Side-chain swaps in a minibinder against a DNA polymerase

The starting design is a 64-residue minibinder that lies along an exposed strand of its target, a DNA-directed DNA polymerase from Desulfotomaculum copahuensis, possibly represented here by a single domain. All structures and outcomes below come from modelling, so every statement about binding is a prediction rather than a measurement.

Target sequence: MIPMPSTHDILLCDLDAFFASVEQRDHPEYHGKPVIVGVRPDERGVVATCSYEARRYGIRSAMPMSRAVRLCPDAVFLPVDLARYRQVSAHVFAVYARFAAQIEPVSIDEAYIAVPPGKGVETAREIREEVRRELRRSFPPA

Starting binder sequence: PTADDRRAERFMRALAAALDGEEHDAVFERFAAFARSAGIAVEKISGPGDPVRIVVVRRLRRRR

Predicted complex (target, then binder):
């Protein structure tokens, strides 16, 4: 059930380019490079997530991997390591739990969080800083 | 589910959709203006390069 703002402020939180960002966090040599997480380049299947750099080539989640390879053949192609991504997600959700009255998990990278009324903006700023610390941001500024 | 629950679900889905596109700033602003007319404030709390995007949704209401 998705909570509505009646007796609580609601925070919609999602982790941008999550799998690719974990790979870039854990592998500094991937910083600034197009990173594509999904099936192998020679397999049938799709892009699961891709880094900001890959988006400049027109690559998007759910795109056929064969198309992503044609758009950016020099990208870093990585398999989905779901167990590792779940561990990182759990750390982020632990941050949410310190602030939330209720959490509605949507996926590995998205949640709705209920907090006391009037506390939404302040709490969101605190969560943002804590999640930045947990994920040790490695993206270049826009 | 009540009528309020169904309305809430549609609103949150519309918000999520407004955040998904490449033109999200313009779409988001239109959504925010619409939500405000219905008594709901929507505010983004995120900056360039943040690993998390957070949107605060709250009812605009006068309290004593």
């Amino acid at each position: 059930m998705i909570p509505m703002p009646s007796t609580h402020d609601i925070l919609l939180c999602d982790l941008d380019a999550f799998f690719a960002s974990v790979e870039q966090r854990d592998h500094p040599e991937y910083h600034g490079k197009p990173v594509i997480v999904g099936v192998r380049p020679d397999e049938r299947g799709v892009v699961a997530t891709c880094s900001y750099e890959a988006r400049r080539y027109g690559i998007r989640s759910a795109m056929p991997m064969s198309r992503a390879v044609r758009l950016c053949p020099d990208a870093v192609f990585l398999p989905v390591d779901l167990a590792r991504y779940r561990q990182v997600s759990a750390h982020v959700f632990a941050v949410y739990a310190r602030f939330a009255a209720q959490i509605e998990p949507v996926s590995i990278d998205e949640a709705y969080i209920a907090v006391p009324p009037g506390k939404g903006v302040e709490t969101a700023r605190e969560i943002r800083e804590e999640v930045r610390r947990e994920l040790r941001r490695s993206f270049p500024p826009a | 589910p009540t009528a309020d629950d169904r309305r809430a679900e549609r609103f949150m889905r519309a918000l999520a959709a407004a955040l998904d596109g490449e033109e999200h700033d313009a779409v988001f602003e239109r959504f925010a203006a619409f939500a405000r007319s219905a008594g709901i404030a929507v505010e983004k709390i995120s900056g360039p390069g943040d690993p998390v995007r957070i949107v605060v949704v709250r009812r605009l209401r006068r309290r004593r």

The binder's second strand pairs with the target, with P51, R53, V55 and V57 making backbone hydrogen bonds to target D16, D14, L12 and I10, respectively. On one side of this pairing, binder V52, I54 and V56 pack against the target strand and the helix spanning G120 to R132. On the other, the binder's first helix rests M12 and L15 on target L12, while A8 and F11 meet target M4. Salt bridges join binder E22 to target R60, binder D50 to target R128 and R132, and binder R53 to target D14. Each design applies one or more swaps to the binder and is compared with the incumbent, the best design so far.

1. M12E is predicted to be harmless. In the binder's first helix, methionine packs on target I2, I10, L12 and Y112, whereas glutamate reaches only target M1. Binder L15 and V57 pick up packing on target I2 and L12, respectively, which may offset the lost hydrophobic cover. The starting design remains the incumbent.

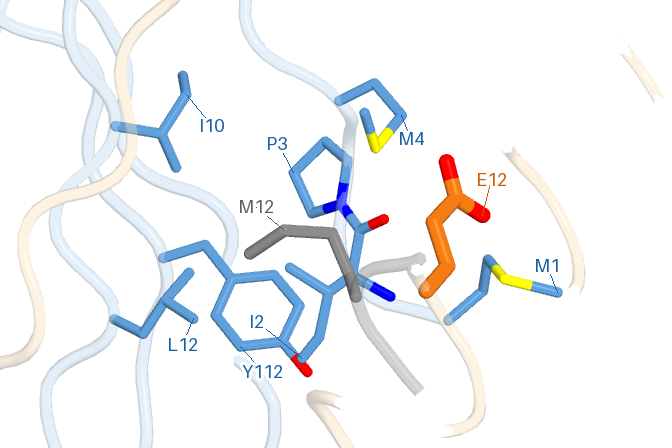
M12E beside target M1, I2, I10, L12 and Y112, with the old side chain in gray, the new one in orange and target residues in blue. Here and below, any dashes link polar atoms that lie close in one sampled model; a bond that most other predictions lack is treated as absent in the text.

2. L15I is expected to leave affinity about the same. Both side chains pack on target L12 from the first helix, as suits hydrophobic residues of equal size. Elsewhere, binder E9 gains contact with target I2, while binder D20 comes close to the like charges of target D14 and D16. The swap is not retained.

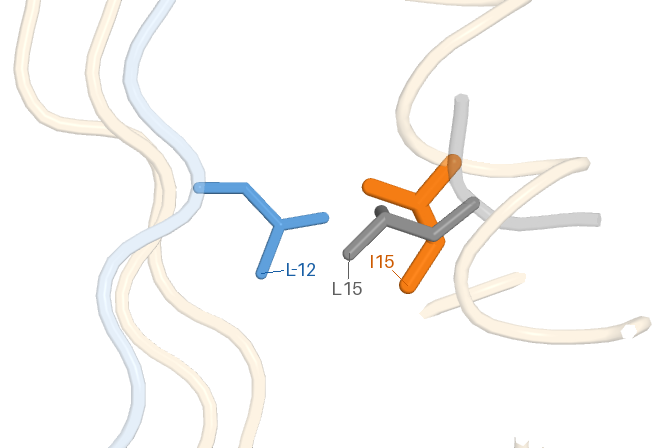
L15I next to target L12.

3. The pair E9M + S46Q is predicted to be harmless. Helical E9 only grazes target I2, while methionine packs on the hydrophobic side chains of target I10 and Y112. Loop position 46 stays peripheral, brushing target R128 before and after. The new packing may be balanced by losses, since binder A8, L15 and I45 let go of target M4, L12 and R125, respectively. The incumbent stands.

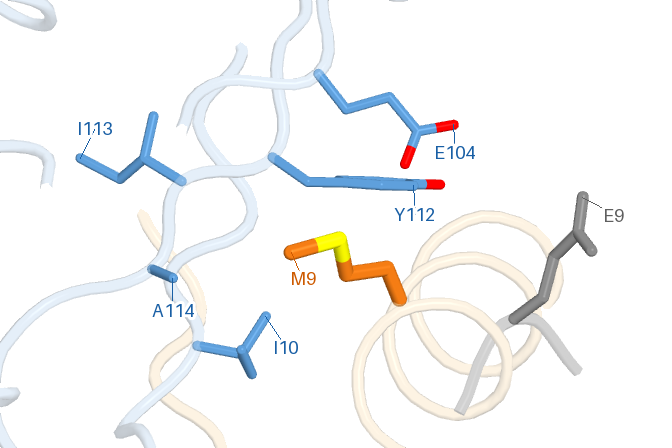
E9M near target I10, E104 and Y112, with the old binder overlaid on the new pose.

4. With E43N, no real change in affinity is expected. This position in the binder's first strand goes from skimming target V121 to packing on it. A shorter, neutral side chain is a plausible neighbour for valine, but the extra contact brings no evident benefit and the swap is dropped.

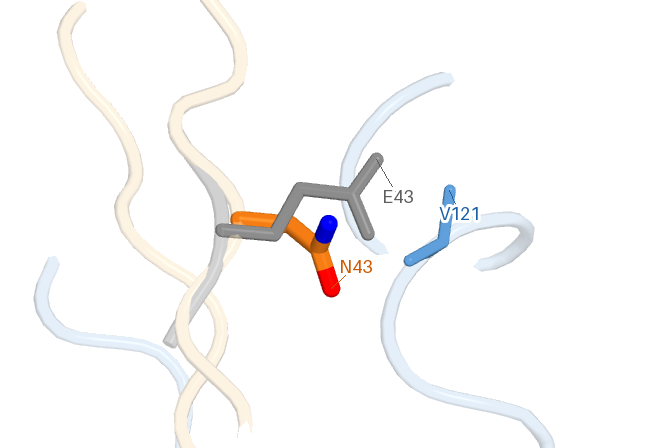
E43N beside target V121.

5. G49N is predicted to be harmless. The loop glycine lies at the fringe of target R137 and F139, and asparagine packs on target Y52 instead. The loop appears to have room for a side chain without depending on one, and the incumbent keeps its glycine.

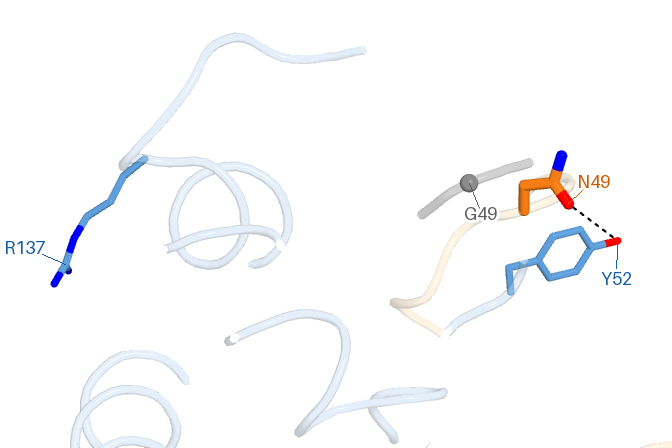
G49N with target Y52 and R137.

6. Together, E43N + P48E are expected to have little effect on affinity. Binder N43 again packs on target V121, while neither proline nor glutamate at loop position 48 makes a lasting contact with the target. Neither swap is carried forward.

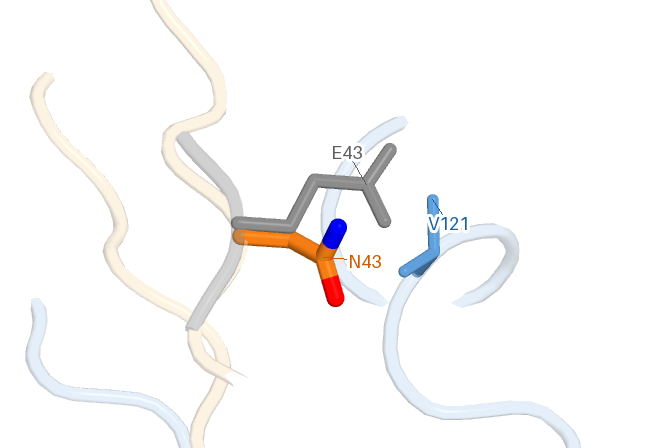
E43N, from the double swap, against target V121.

7. L19E is expected to enhance affinity greatly. Leucine, in the loop after the first helix, scarcely reaches target L12, and glutamate lies lightly against target R60 and S61. Around it, binder D20 gains a salt bridge to target R60, binder M12 a backbone hydrogen bond to target Y112, and binder I40 packing on target M4. An acid suits this basic, polar neighbourhood, but its own contacts are too slight to explain the gain. Replacing the leucine may instead let the surrounding binder settle better. This design becomes the incumbent.

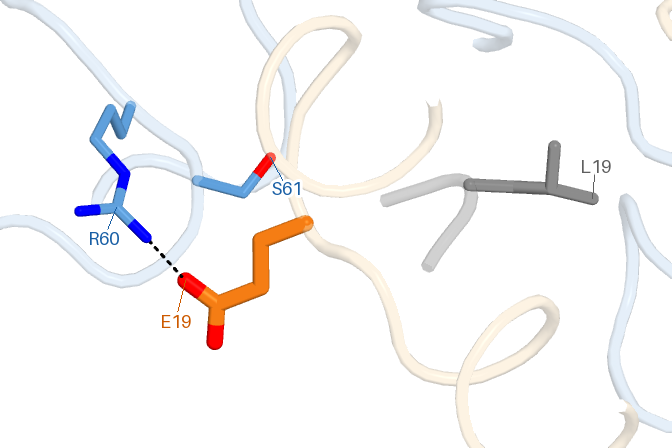
L19E near target R60 and S61, with the old binder superimposed on the new pose.

8. L15N is predicted to be very harmful. Leucine packs on target L12, but asparagine holds no stable contact, and binder M12 loses its backbone hydrogen bond to target Y112. New contacts elsewhere, including binder E19 on target R55, do not compensate. A small polar amide is probably a poor substitute at this hydrophobic site, and the incumbent retains L15.

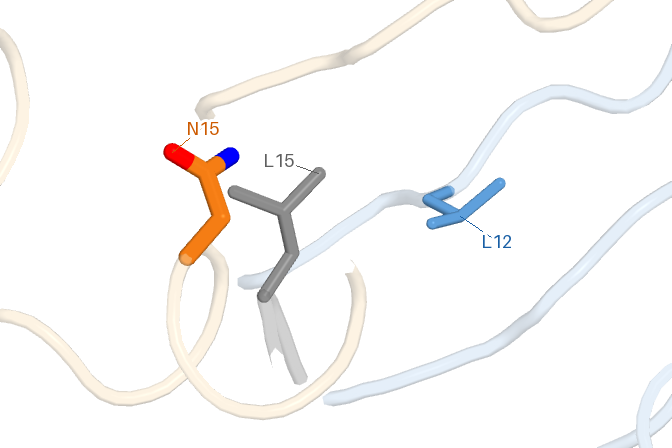
L15N beside target L12.

9. The combination A16F + E43H is predicted to be helpful. Alanine in the first helix touches only target Y112, whereas phenylalanine spreads across target L12, D14, V106, E110, A111 and Y112. Histidine packs on target V121, which glutamate merely brushes. Binder M12 also trades its backbone hydrogen bond to target Y112 for packing. The ring's broad coverage of the target sheet is the likelier source of the gain, especially as similar packing by N43 did little, but neither swap is tested alone. Both enter the new incumbent.

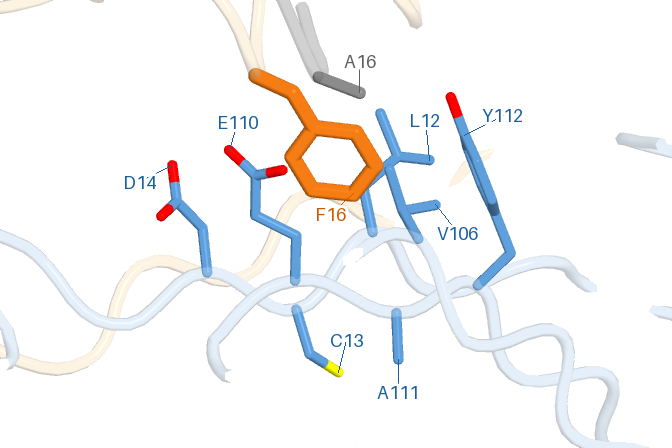
A16F among target L12, D14, V106, E110, A111 and Y112.

10. A8L + V55F is expected to reduce affinity. Helical L8 adds target P5 to the contact alanine makes with target M4, and F55 keeps the strand's backbone bond to target L12 while also packing on it. However, binder M12, P51 and R53 lose packing on target M4, F139 and D14, respectively. The added bulk may disturb an already close fit, though the cost cannot be assigned to either swap. Both are discarded.

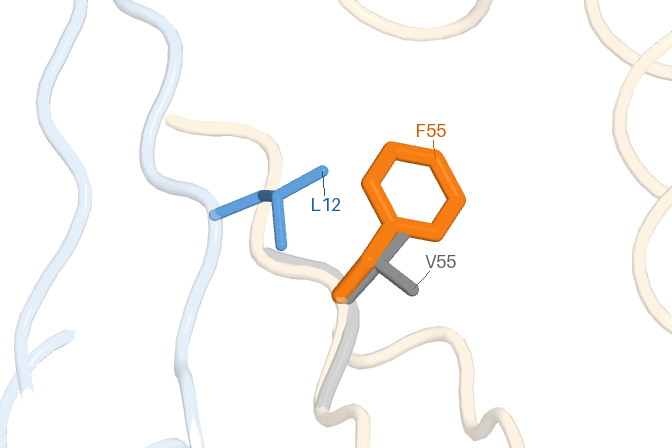
V55F against target L12.

11. L15N, now on the incumbent carrying F16, is predicted to be strongly harmful. Position 15 again loses target L12. This time the pose shifts, and binder F16 comes away from target V106, E110 and A111. This suggests that leucine helps seat the helix for its aromatic neighbour, and the incumbent is unchanged.

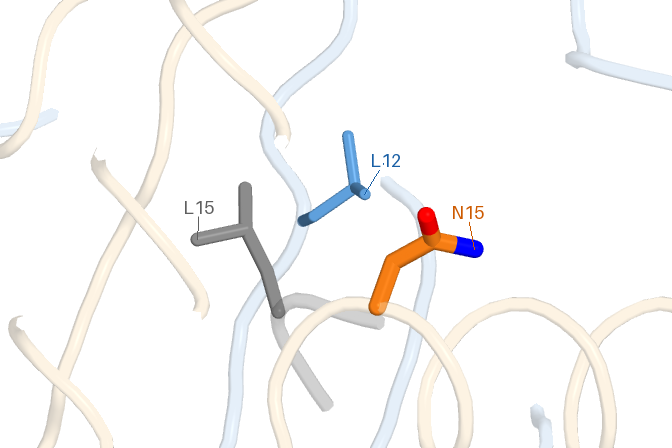
L15N and target L12, in the binder carrying F16.

12. For V55I, the prediction is a harmless change. Isoleucine preserves the backbone hydrogen bond to target L12 and adds no contact. Both residues are β-branched and suit a strand, consistent with a position that engages the target through its main chain. The incumbent keeps valine.

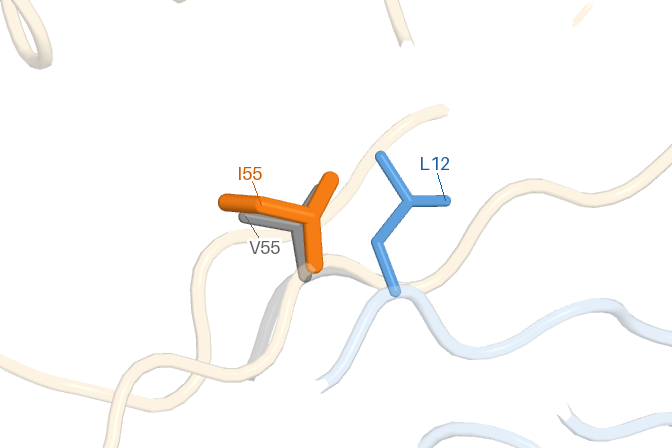
V55I alongside target L12.

13. S46N + V56I is expected to leave affinity essentially unchanged. Loop position 46 loses its faint touch on target R128, while strand residue I56 keeps valine's packing on target L11, G120 and V121 and extends to A124. Binder E9 gains a hydrogen bond to the backbone of target M4 as binder R59 loses one. The site seems to accommodate the extra carbon without rewarding it, and neither swap is kept.

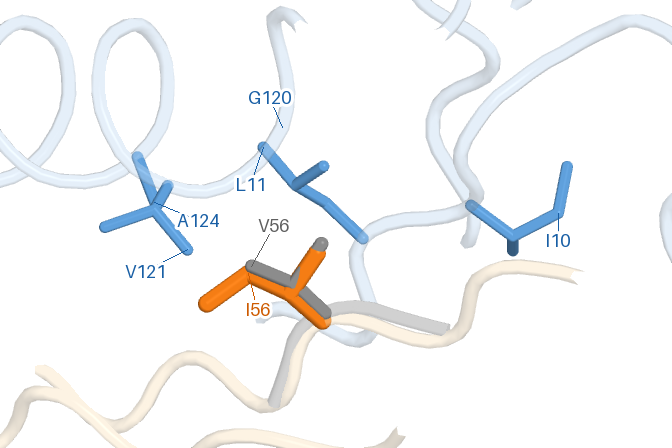
V56I among target L11, G120, V121 and A124.

14. D5E + E19Y is predicted to reduce affinity sharply. Helical position 5 moves its packing from target M4 to M1. In the incumbent, binder E19 makes a backbone hydrogen bond to target R55, packs on R60 and hydrogen-bonds to S61, whereas tyrosine has no persistent contact. Binder L15 also loses target L12, and binder F16 loses target V106 and E110, despite a new salt bridge from binder R13 to E110. The helix appears to be unseated, perhaps by the bulky tyrosine, although D5E may contribute. The incumbent stays.

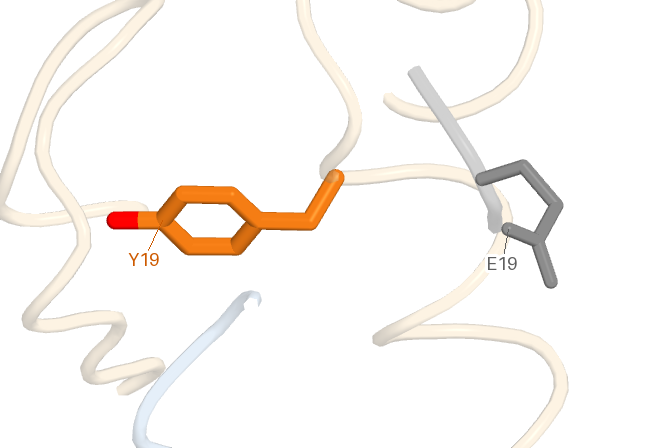
E19Y with the old binder overlaid on the new pose, and no target residue near enough to be drawn.

15. E19H is predicted to be harmless. Histidine gives up glutamate's contacts with target R55, R60 and S61, while binder E9 gains packing on target P3 and M4. Neither the negative charge nor those contacts therefore seem essential, and their loss alone is unlikely to explain the previous design. The loop may simply prefer a polar residue of moderate size. The incumbent retains E19.

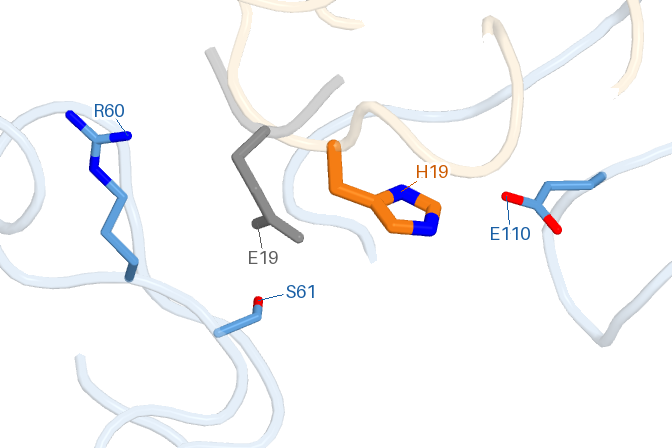
E19H with target R60, S61 and E110.

16. L15R is expected to reduce affinity severely. Arginine fails to maintain leucine's contact with target L12, binder M12 loses target M4, and binder F16 loses target V106 and E110. A long charged side chain thus fares as poorly as a short polar one, supporting the inference that this position needs a hydrophobic residue to seat the helix. The swap is rejected.

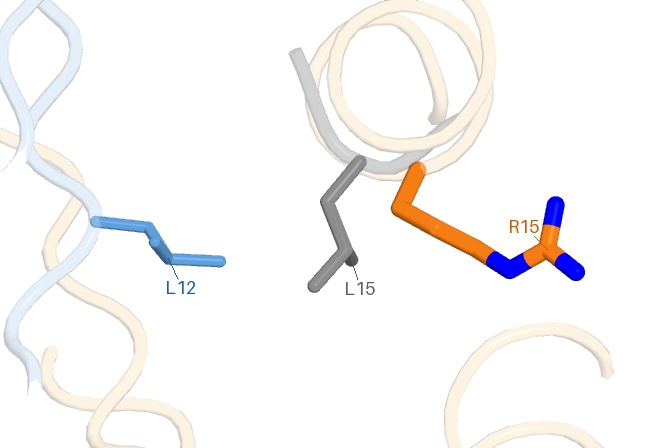
L15R next to target L12.

The best design overall is the ninth, which carries A16F + L19E + E43H. It is predicted to bind far better than the starting design, and its interface is modelled with confidence.

Final binder sequence: PTADDRRAERFMRALFAAEDGEEHDAVFERFAAFARSAGIAVHKISGPGDPVRIVVVRRLRRRR

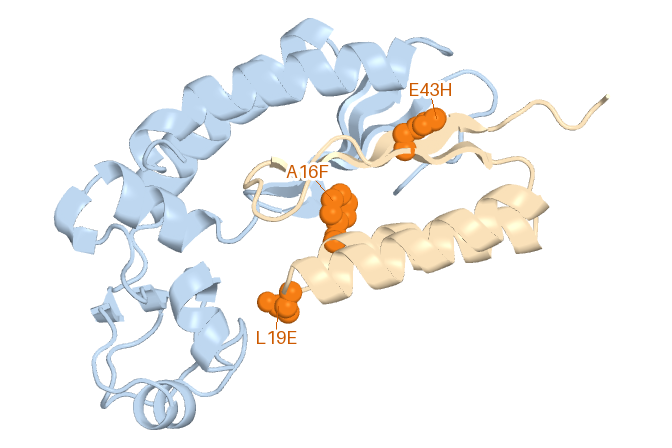
The final complex, with the target in pale blue, the binder in pale orange and the side chains that differ from the start as orange spheres.

The predictions favor a binder that pairs its strand with target I10 to D16 and packs hydrophobic side chains on both sides. Binder V52, I54 and V56 cover the surface formed by target L11, C13, L15 and the adjacent helix, with salt bridges from binder D50 and R53 at the edge. Of these positions, only 56 is varied, and it accepts isoleucine, as does 55.

On the helical side, the predictions favor leucine or isoleucine at binder position 15, against target L12, and phenylalanine at 16, over target V106, E110 and Y112, although the latter is only introduced together with H43. Position 19 does best with glutamate or histidine, beside a D20 that pairs with target R60. Swaps at binder positions 9, 12, 46, 48 and 49 make little predicted difference. Polar or charged residues at 15 are the clearest thing to avoid, followed by the combinations D5E + E19Y and A8L + V55F.